Target, a dinitrogenase iron-molybdenum cofactor biosynthesis domain-containing protein from Deferribacter: MKILVTALKDDVNEKMDPRFGRARYWYVYDTEKNEGYFIDNSKNMSLDHGAGIQAATSIVDEGVDVLITGSVGPKAFSVLEANNIRIFKGYADLSVKENIEGFNKDELEEIQSAGKPHI

Starting nanobody, numbered sequentially along the chain: QVQLQESGGGLVQAGGSLRLSCAASGIDVSAYVLAWYRQTPGKQRERIAIIGFLGDTDYVDSVKGRFTISRDDAKNTMYLQMNSLIPEDTAVYYCNLVKRYRDGDEEFWGRGTQVTVSS

A model of the two together, with the target as the first chain:
């Protein structure tokens, strides 16, 4: 299973980023391999429009099963849901590592509906 | 400047023990996956132990039960406890720090320390 956490920095001890489409980094953790890697999301940060849609498309292409973030706009939510990606609300005051541990313990709330459009 | 300094190598009789240390400067080890490698003449460098930032460890079969990797992030140091040493453990031992990215890795290597096990 691949878990993606939106992140402020390329450091698992730093806080997650509650912003979905414009987070600077993604951390992808593979629970079968007990390994992970960072993705630099700076291209999506520079977009005038559609950062959420582009992020959702890239996450589908990465083969992610679970997304941990703060909120997801309606269009991005539709893309993620259509591809069977489950979305969980992370704790923005906790690290990337702590949010992965929280997911493994069933401590995160699943996002069942889209947030308001982010503009 | 990032530097890794191994210590604790040397000559030991078969059945003996050594503890290798790898002290890091210019970098925070807590954000990295840590590993020990060894190399014998004429062979490729082999990863023998790995410890992740979640504390998970893995070992090659030839050292399981004899070697223990550990990390002390507060001291910015990792260790390899080597027990029940045999002549086949004779090698240069390298510490390695890695942060993985989809498009490559950020890696750092020590200069190596010689371990020689006499029969």

All structures and binding outcomes here are predictions drawn from modeled interfaces, not measurements.

## Step 1: position 31

Ala31Ser is likely an improvement. In the binder's CDR1, alanine only grazes the target's loop residues Asp11 and Asn13, whereas serine hydrogen-bonds to both. The gain probably comes from adding a hydroxyl beside polar partners with very little extra bulk. This variant becomes the current lead.

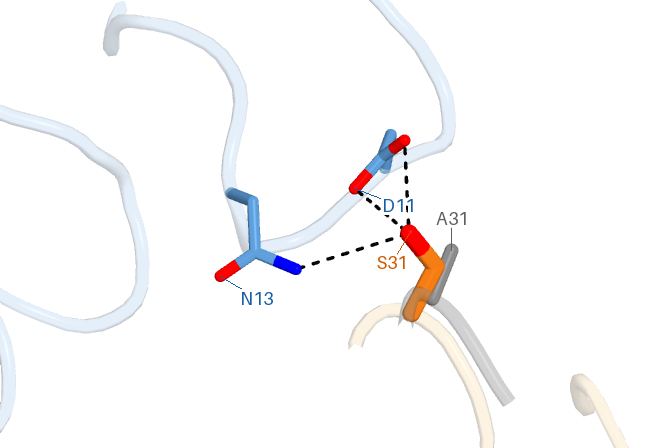
Ala31Ser beside the target's Asp11 and Asn13, with the old side chain gray, the new one orange and target residues blue. Only one of the repeated predictions is pictured each time, with dashes for its possible hydrogen bonds; the text counts only contacts that most of the models share.

## Step 2: positions 56 and 99

Carrying Asp56Leu + Lys99Arg, the binder is predicted to bind better than the current lead. In CDR2, Leu56 rests against the target's Asn34 as aspartate did. In CDR3, Arg99 keeps lysine's hydrogen bond to the target's Asp10 backbone and its packing on Phe38. These unchanged contacts do not explain the gain, though shedding a negative charge near an acidic surface may help. Both replacements are carried forward.

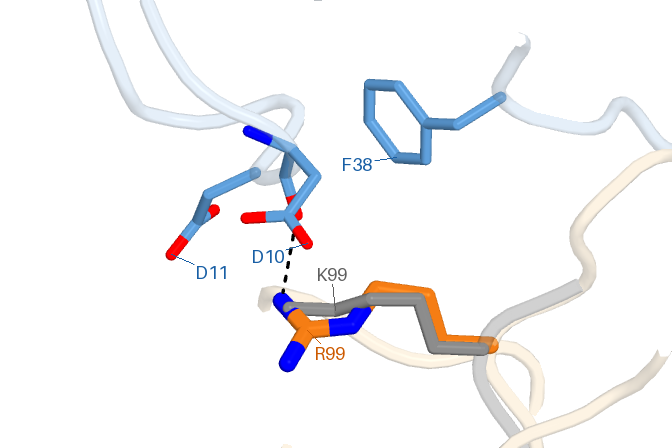
Lys99Arg with the target's Asp10, Asp11 and Phe38.

## Step 3: position 31

In the Ser31Thr variant, predicted recognition of the target is much poorer. Threonine still has a hydroxyl, yet it only packs against the target's Asp11, and the hydrogen bonds to Asp11 and Asn13 vanish. Its extra methyl group may keep the hydroxyl from lining up. The target's Glu35 also loses a salt bridge with binder Arg47 and contact with binder Ile50. Serine stays.

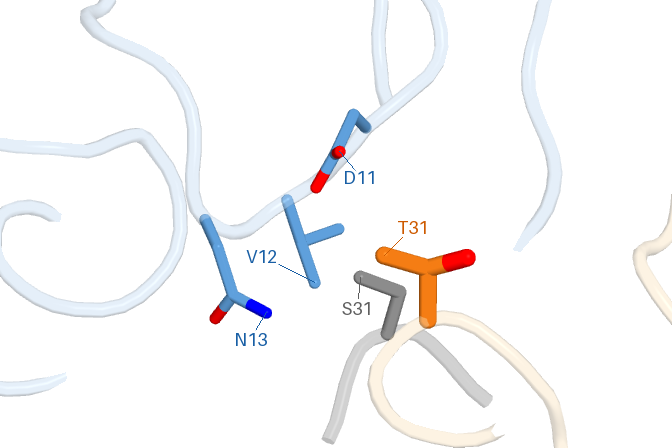
Ser31Thr beside the target's Asp11, Val12 and Asn13.

## Step 4: positions 31, 53, 54 and 101

Ser31Asp + Phe53Leu + Leu54Phe + Tyr101Phe is thought to leave the binder far less able to bind. Asp31 trades serine's hydrogen bonds for a negative charge next to the target's Asp11. In CDR2, Leu53 keeps the target's Val12 and a backbone hydrogen bond to Lys97 but no longer packs on Tyr27, Tyr29 or Lys97, while Phe54 adds contact with Ile100.

In CDR3, Phe101 lacks the hydroxyl that bonded to the target's Asp10. The binder's Arg47 and Ile50 again lose the target's Glu35. Charge repulsion and missing hydrogen bonds are plausible causes, but their shares cannot be separated. Nothing is kept.

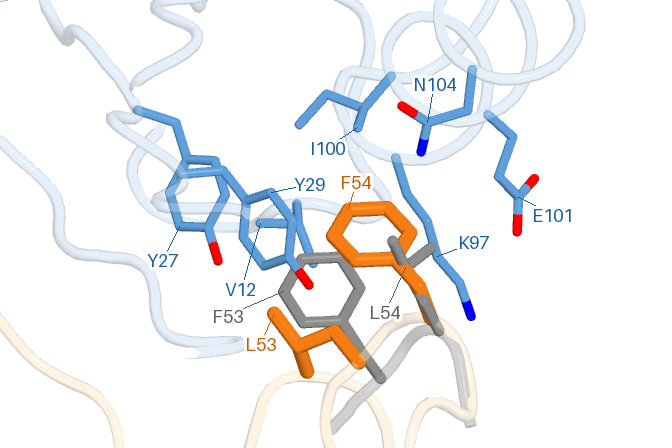
Leu54Phe and Phe53Leu among the target's Val12, Tyr27, Tyr29, Lys97, Ile100 and Glu101.

## Step 5: positions 30 and 101

Ser30Phe + Tyr101Ser is likely a major setback. The variant has no reliable modeled placement, so its contacts are unknown. In the current lead, Ser30 of CDR1 hydrogen-bonds to the target's Asn13 through both side chain and backbone, and Tyr101 bonds to Asp10 while lying against Phe38. A ring may be too bulky at the first site, and serine too short at the second. Both are dropped.

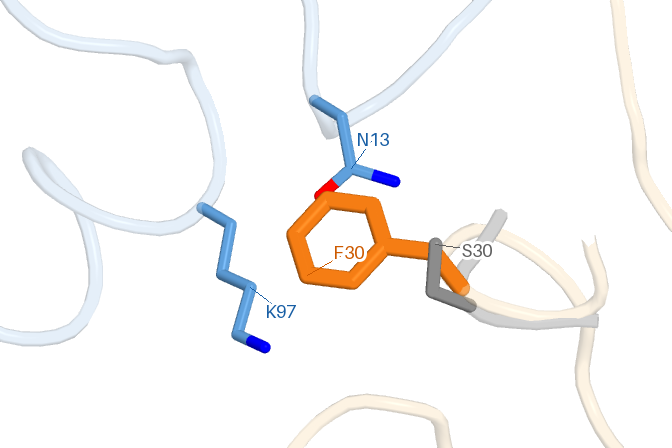
Ser30Phe, laid onto the earlier design's pose, near the target's Asn13 and Lys97.

## Step 6: positions 30, 53, 99 and 101

With Ser30Arg + Phe53Leu + Arg99Asn + Tyr101Trp, modeled binding falls far below that of the current lead. Arg30 touches the target's Asn13 without hydrogen bonding, Leu53 loses Tyr29 and Lys97, and the shorter Asn99 scarcely reaches Asp10 or Phe38. Trp101 spreads onto the target's Tyr25, Ile39 and Asp40 but makes no hydrogen bond to Asp10.

Binder Ser31 also loses its bond to Asn13, and binder Ile50 and Leu54 lose the target's Glu35 and Glu101, respectively. Broader packing by one ring apparently cannot offset these losses, and the set is discarded.

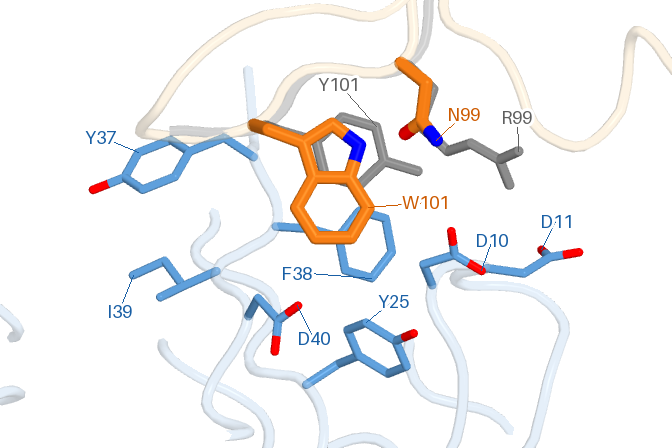
Tyr101Trp and Arg99Asn with the target's Asp10, Tyr25, Phe38, Ile39 and Asp40.

## Step 7: positions 53 and 99

For Phe53His + Arg99Tyr, computed recognition is much weaker. No dependable binding geometry emerges. Histidine puts a more polar ring where phenylalanine meets the target's Val12, Tyr27, Tyr29 and Lys97, and tyrosine removes the flexible, positive side chain that reached the Asp10 backbone. Either could be responsible, and the current lead stands.

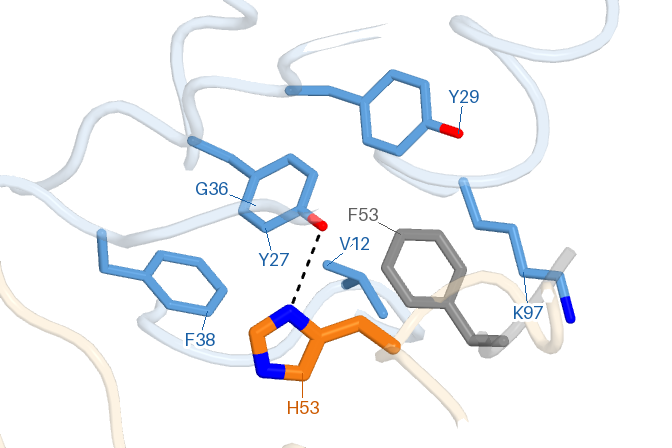
Phe53His near the target's Val12, Tyr27, Tyr29 and Lys97.

## Step 8: positions 31 and 56

The Ser31Ile + Leu56Asn variant is expected to be far less able to bind. Asn56 adds a hydrogen bond to the target's Asn34 and still packs there. Ile31, however, merely leans on the target's Asp11 and cannot form serine's hydrogen bonds. The resemblance to Ser31Thr suggests that branched side chains suit this polar loop poorly, though position 56 may contribute. Neither is retained.

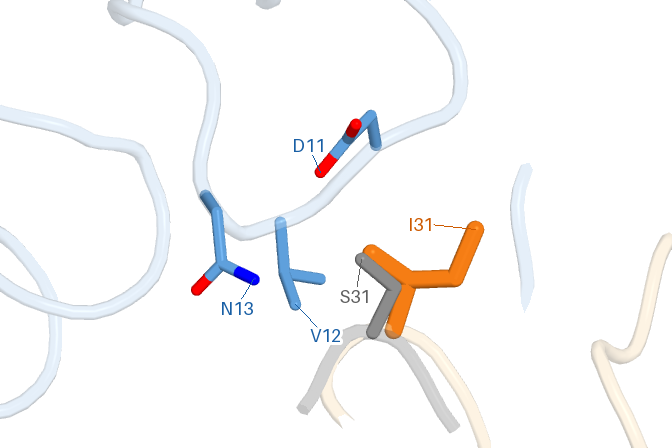
Ser31Ile beside the target's Asp11, Val12 and Asn13.

## Step 9: positions 31, 53, 54 and 101

Ser31Thr + Phe53Val + Leu54Gly + Tyr101Arg is probably a large step backward. The model cannot settle on a trustworthy pose. Threonine at 31 already fared badly alone, and valine and glycine remove much of the hydrophobic bulk that covered the target's Val12, Tyr27, Tyr29 and Lys97. The effect of arginine at 101 cannot be read from this mixture. The current lead is unchanged.

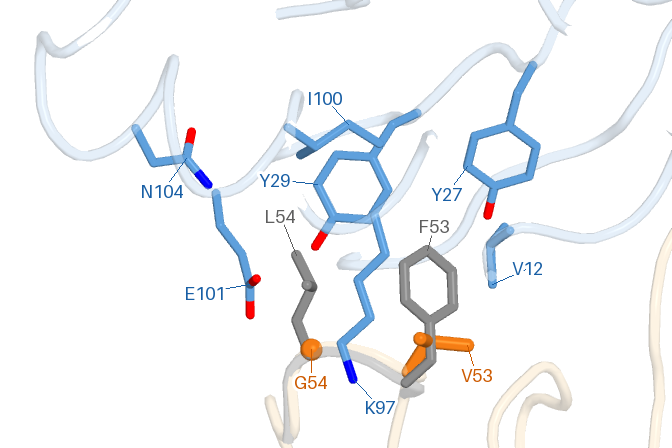
Phe53Val and Leu54Gly, laid onto the earlier design's pose, near the target's Val12, Tyr27, Tyr29, Lys97 and Glu101.

## Step 10: positions 53 and 54

Carrying Phe53Ile + Leu54Phe, the binder shows improved predicted binding over the current lead. Ile53 stays on the target's Val12 and Tyr27 and keeps the backbone hydrogen bond to Lys97, but gives up packing on Tyr29 and Lys97. Phe54 covers both of those, as leucine did, retains Glu101 and extends to Ile100 on the target's helix.

The pair may fill this largely hydrophobic patch better together. Binder Arg47 and Ile50 lose the target's Glu35 here too, so those contacts appear dispensable. Both replacements enter the current lead.

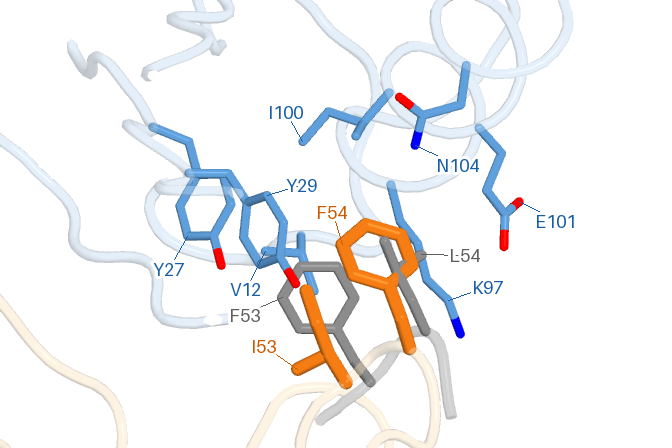
Leu54Phe and Phe53Ile among the target's Val12, Tyr27, Tyr29, Lys97, Ile100 and Glu101.

## Step 11: positions 101 and 102

In the Tyr101Lys + Arg102Lys variant, recognition is predicted to be far poorer. Its pose is too uncertain to assign contacts. Lysine at 102 preserves the charge that paired with the target's Glu62, whereas lysine at 101 discards both the ring on Phe38 and the hydroxyl facing Asp10. That makes position 101 the likelier cause, without proving it. The pair is set aside.

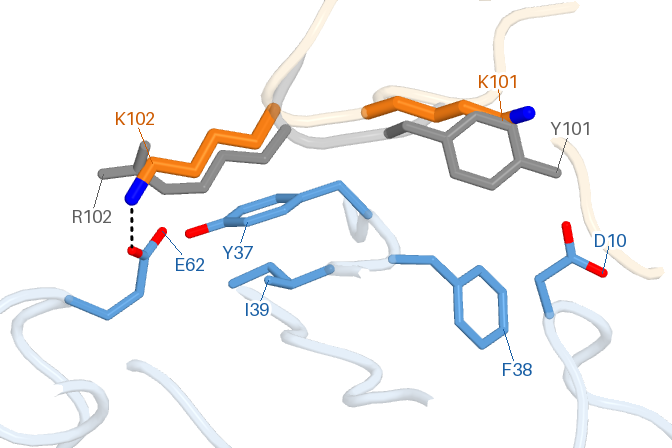
Arg102Lys and Tyr101Lys near the target's Asp10, Tyr37, Phe38, Ile39 and Glu62.

## Step 12: positions 54 and 56

Phe54Leu + Leu56Ile is thought to leave the binder about as able to bind as before. Leu54 keeps the target's Tyr29 and Glu101 but loses Lys97 and Ile100, and Ile56 sits against Asn34 much as leucine did. Either the lost packing matters little in this setting or isoleucine compensates. The current lead keeps Phe54 and Leu56.

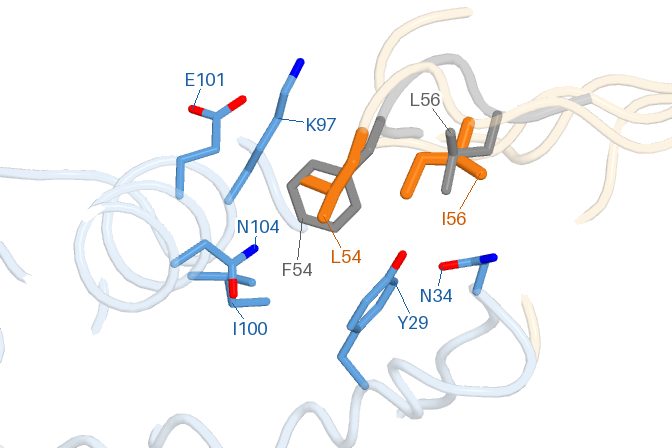
Phe54Leu and Leu56Ile with the target's Tyr29, Asn34, Lys97, Ile100 and Glu101.

## Step 13: positions 53, 56, 100 and 102

Ile53Trp + Leu56Tyr + Arg100Lys + Arg102Lys is likely a gain. Trp53 packs on the target's Val12, Tyr29 and Lys97 and hydrogen-bonds to Tyr27, though the backbone bond to Lys97 is gone. Tyr56 remains against the target's Asn34.

In CDR3, both lysines preserve the backbone-to-backbone hydrogen bonds with the target's Phe38 and the packing on Tyr37. Lys102 also keeps Ile39 and the Glu62 salt bridge, while Lys100 gives up the bridge to Glu35. Binder Ser31 loses its bond to the target's Asn13. Tryptophan's broad ring and hydrogen-bond donor offer a plausible explanation, but no replacement is tested alone. All four are carried forward.

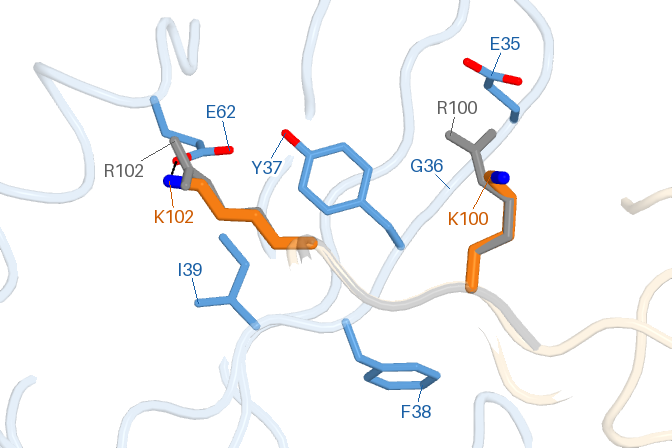
Arg102Lys and Arg100Lys along the target's Glu35, Tyr37, Phe38, Ile39 and Glu62.

## Step 14: positions 53 and 101

With Trp53Phe + Tyr101Arg, the binder is impaired in predicted binding relative to the current lead. Phe53 holds the target's Val12 and Lys97 but loses Tyr29 and the hydrogen bond to Tyr27. Arg101 forms a salt bridge with Asp10 but leaves Phe38, and binder Lys102 slips off the target's Tyr37.

Elsewhere, binder Ser31 regains the target's Asn13, Arg99 forms a salt bridge with Asp11, and Lys100 touches Glu35. These gains seem insufficient to replace the aromatic contacts, and the variant is not kept.

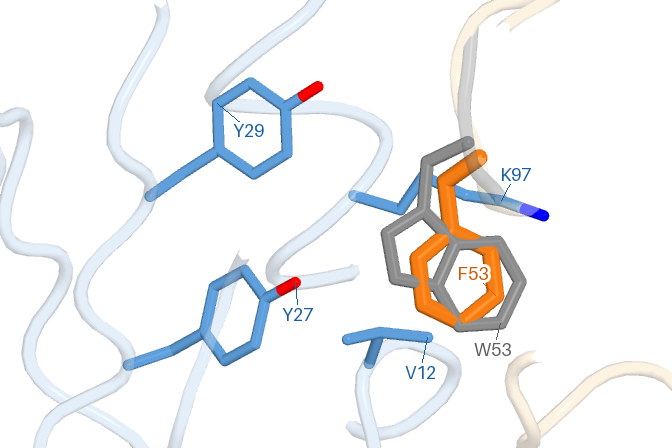
Trp53Phe among the target's Val12, Tyr27, Tyr29 and Lys97.

## Step 15: positions 31 and 101

Modeled recognition is much poorer in the Ser31Ala + Tyr101Phe variant. Each replacement removes a hydroxyl. Ala31 no longer bonds to the target's Asp11, and Phe101 packs on Asp10 and Phe38 without bonding to Asp10. Binder Arg99 gains some packing on Asp10, but the result suggests that this acidic loop needs hydrogen-bond donors as well as a close fit. Both hydroxyls stay.

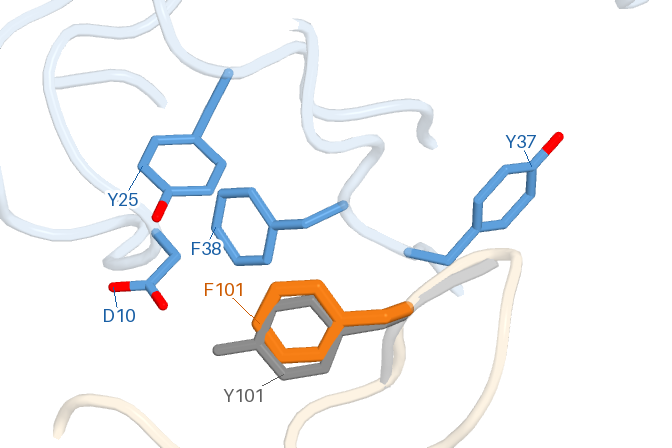
Tyr101Phe with the target's Asp10, Tyr25, Tyr37 and Phe38.

## Step 16: positions 30, 31, 101 and 102

Ser30Ala + Ser31Ala + Tyr101Phe + Lys102Ile is expected to make the binder far less able to bind. No convincing complex is obtained. Beyond the hydroxyls removed in step 15, this variant lacks the one facing the target's Asn13 and the charge facing Glu62. Too few polar anchors may remain to orient the binder, and none of these replacements is adopted.

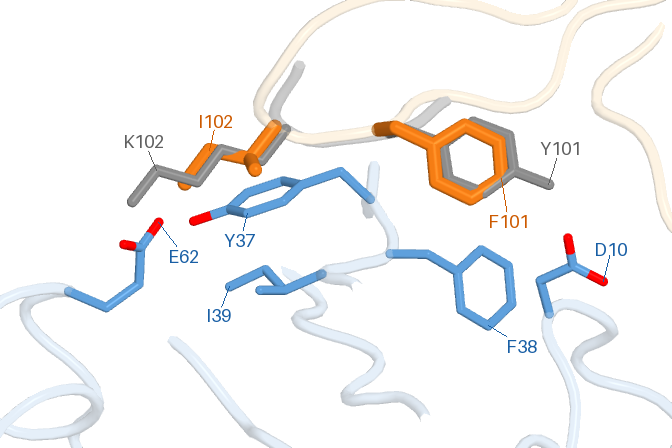
Lys102Ile and Tyr101Phe near the target's Asp10, Tyr37, Phe38, Ile39 and Glu62.

## Step 17: position 101

Tyr101Arg is likely a severe setback. Arginine again forms a salt bridge with the target's Asp10, but the ring's packing on Asp10 and Phe38 disappears, and binder Lys102 loses the target's Tyr37. This isolated replacement suggests that an opposite charge cannot substitute for tyrosine's combination of ring and hydroxyl. Why step 14 suffers less with the same arginine is unclear, though its extra contacts may help. Tyr101 remains.

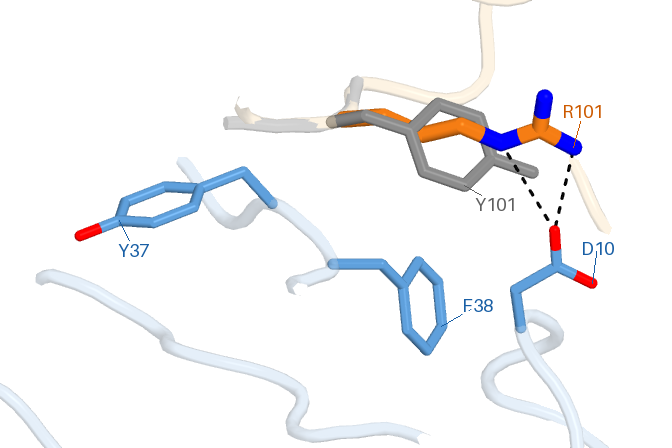
Tyr101Arg with the target's Asp10, Tyr37 and Phe38.

## Step 18: positions 56 and 102

Carrying Tyr56Arg + Lys102Ile, the binder is predicted to bind far more weakly than the current lead. Arg56 still lies against the target's Asn34. Ile102 keeps Tyr37, Ile39 and the backbone pairing with Phe38, but loses all contact with Glu62. Binder Trp53 also shifts its packing from the target's Tyr29 to Tyr27. The missing salt bridge is the clearest suspect, although position 56 may share the cost. Both are discarded.

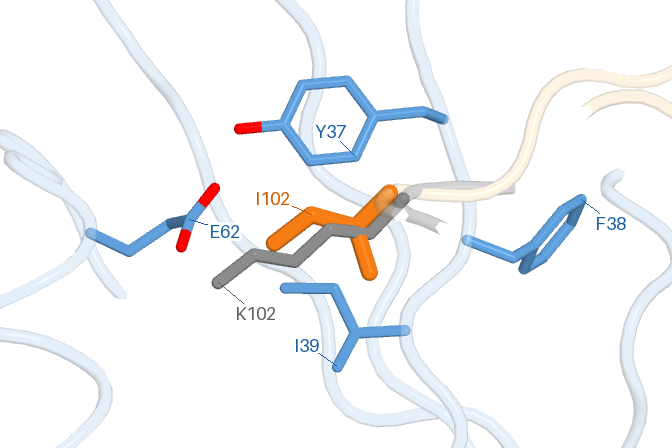
Lys102Ile with the target's Tyr37, Phe38, Ile39 and Glu62.

## Step 19: positions 54 and 99

In the Phe54Leu + Arg99Lys variant, computed recognition is far weaker. Local changes are modest: Leu54 loses the target's Ile100, while binder Trp53 gains packing on Ile100 and Tyr27, and Lys99 reproduces arginine's contacts. Farther away, binder Ser30 loses its backbone hydrogen bond to the target's Asn13, and Ser31 loses its bond to Asp11.

Since Phe54Leu was tolerated in step 12, the cause may be lysine at 99 or the changed surroundings of position 54, perhaps acting by loosening CDR1. The current lead stands.

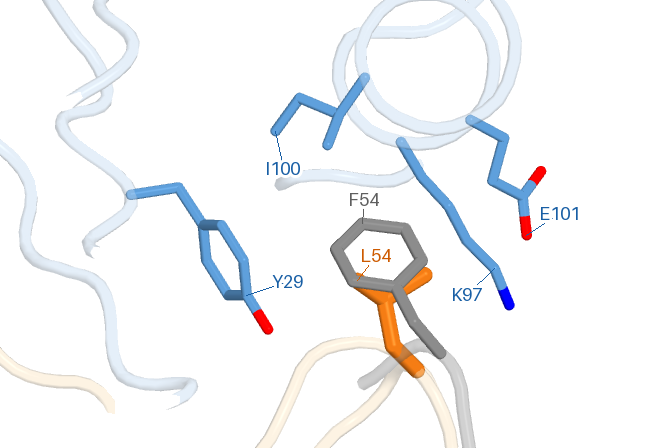
Phe54Leu among the target's Tyr29, Lys97, Ile100 and Glu101.

## Overall best design

The best design comes from step 13 and carries Ala31Ser + Phe53Trp + Leu54Phe + Asp56Tyr + Lys99Arg + Arg100Lys + Arg102Lys. It is predicted to bind far better than the starting nanobody, and its interface is modeled with confidence.

Final sequence: QVQLQESGGGLVQAGGSLRLSCAASGIDVSSYVLAWYRQTPGKQRERIAIIGWFGYTDYVDSVKGRFTISRDDAKNTMYLQMNSLIPEDTAVYYCNLVRKYKDGDEEFWGRGTQVTVSS

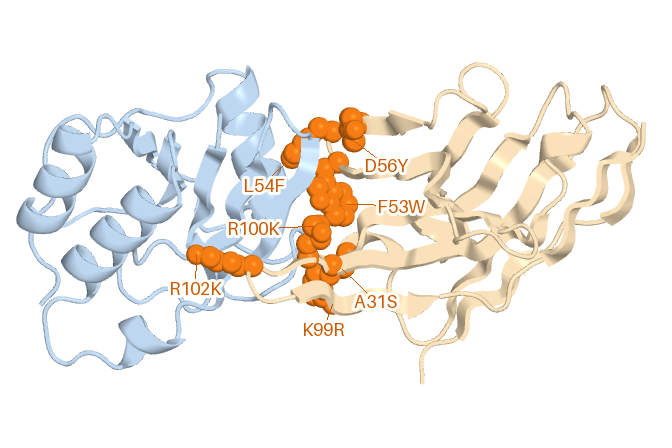
The final complex, with the target pale blue, the binder pale orange and side chains that differ from the start as orange spheres.

## What the predictions favor

At the target's loop from Asp10 to Asn13, the predictions favor well-placed hydrogen-bond donors. Binder positions 30 and 31 suit serine, facing Asn13 and Asp11, with the most direct evidence at 31. Position 101 suits tyrosine, whose hydroxyl meets Asp10 while its ring covers Phe38. Arginine is the preferred residue at 99, reaching the Asp10 backbone, though it is never changed alone.

On the target's patch of Val12, Tyr27, Tyr29, Lys97 and Ile100, they favor large hydrophobic side chains, with binder Trp53 and Phe54 the best pairing seen. Position 56, against the target's Asn34, seems to accept several hydrophobic or aromatic residues.

Along the target's strand from Tyr37 to Ile39, they favor backbone pairing from binder positions 100 and 102, with lysine or arginine at 102 to reach Glu62. Salt bridges to the target's Glu35 appear optional.

The changes to avoid are branched or acidic residues at binder position 31, loss of the ring or hydroxyl at 101 and, on evidence from combined replacements only, bulk at 30, small side chains at 53 and 54, and loss of the positive charge at 99 or 102.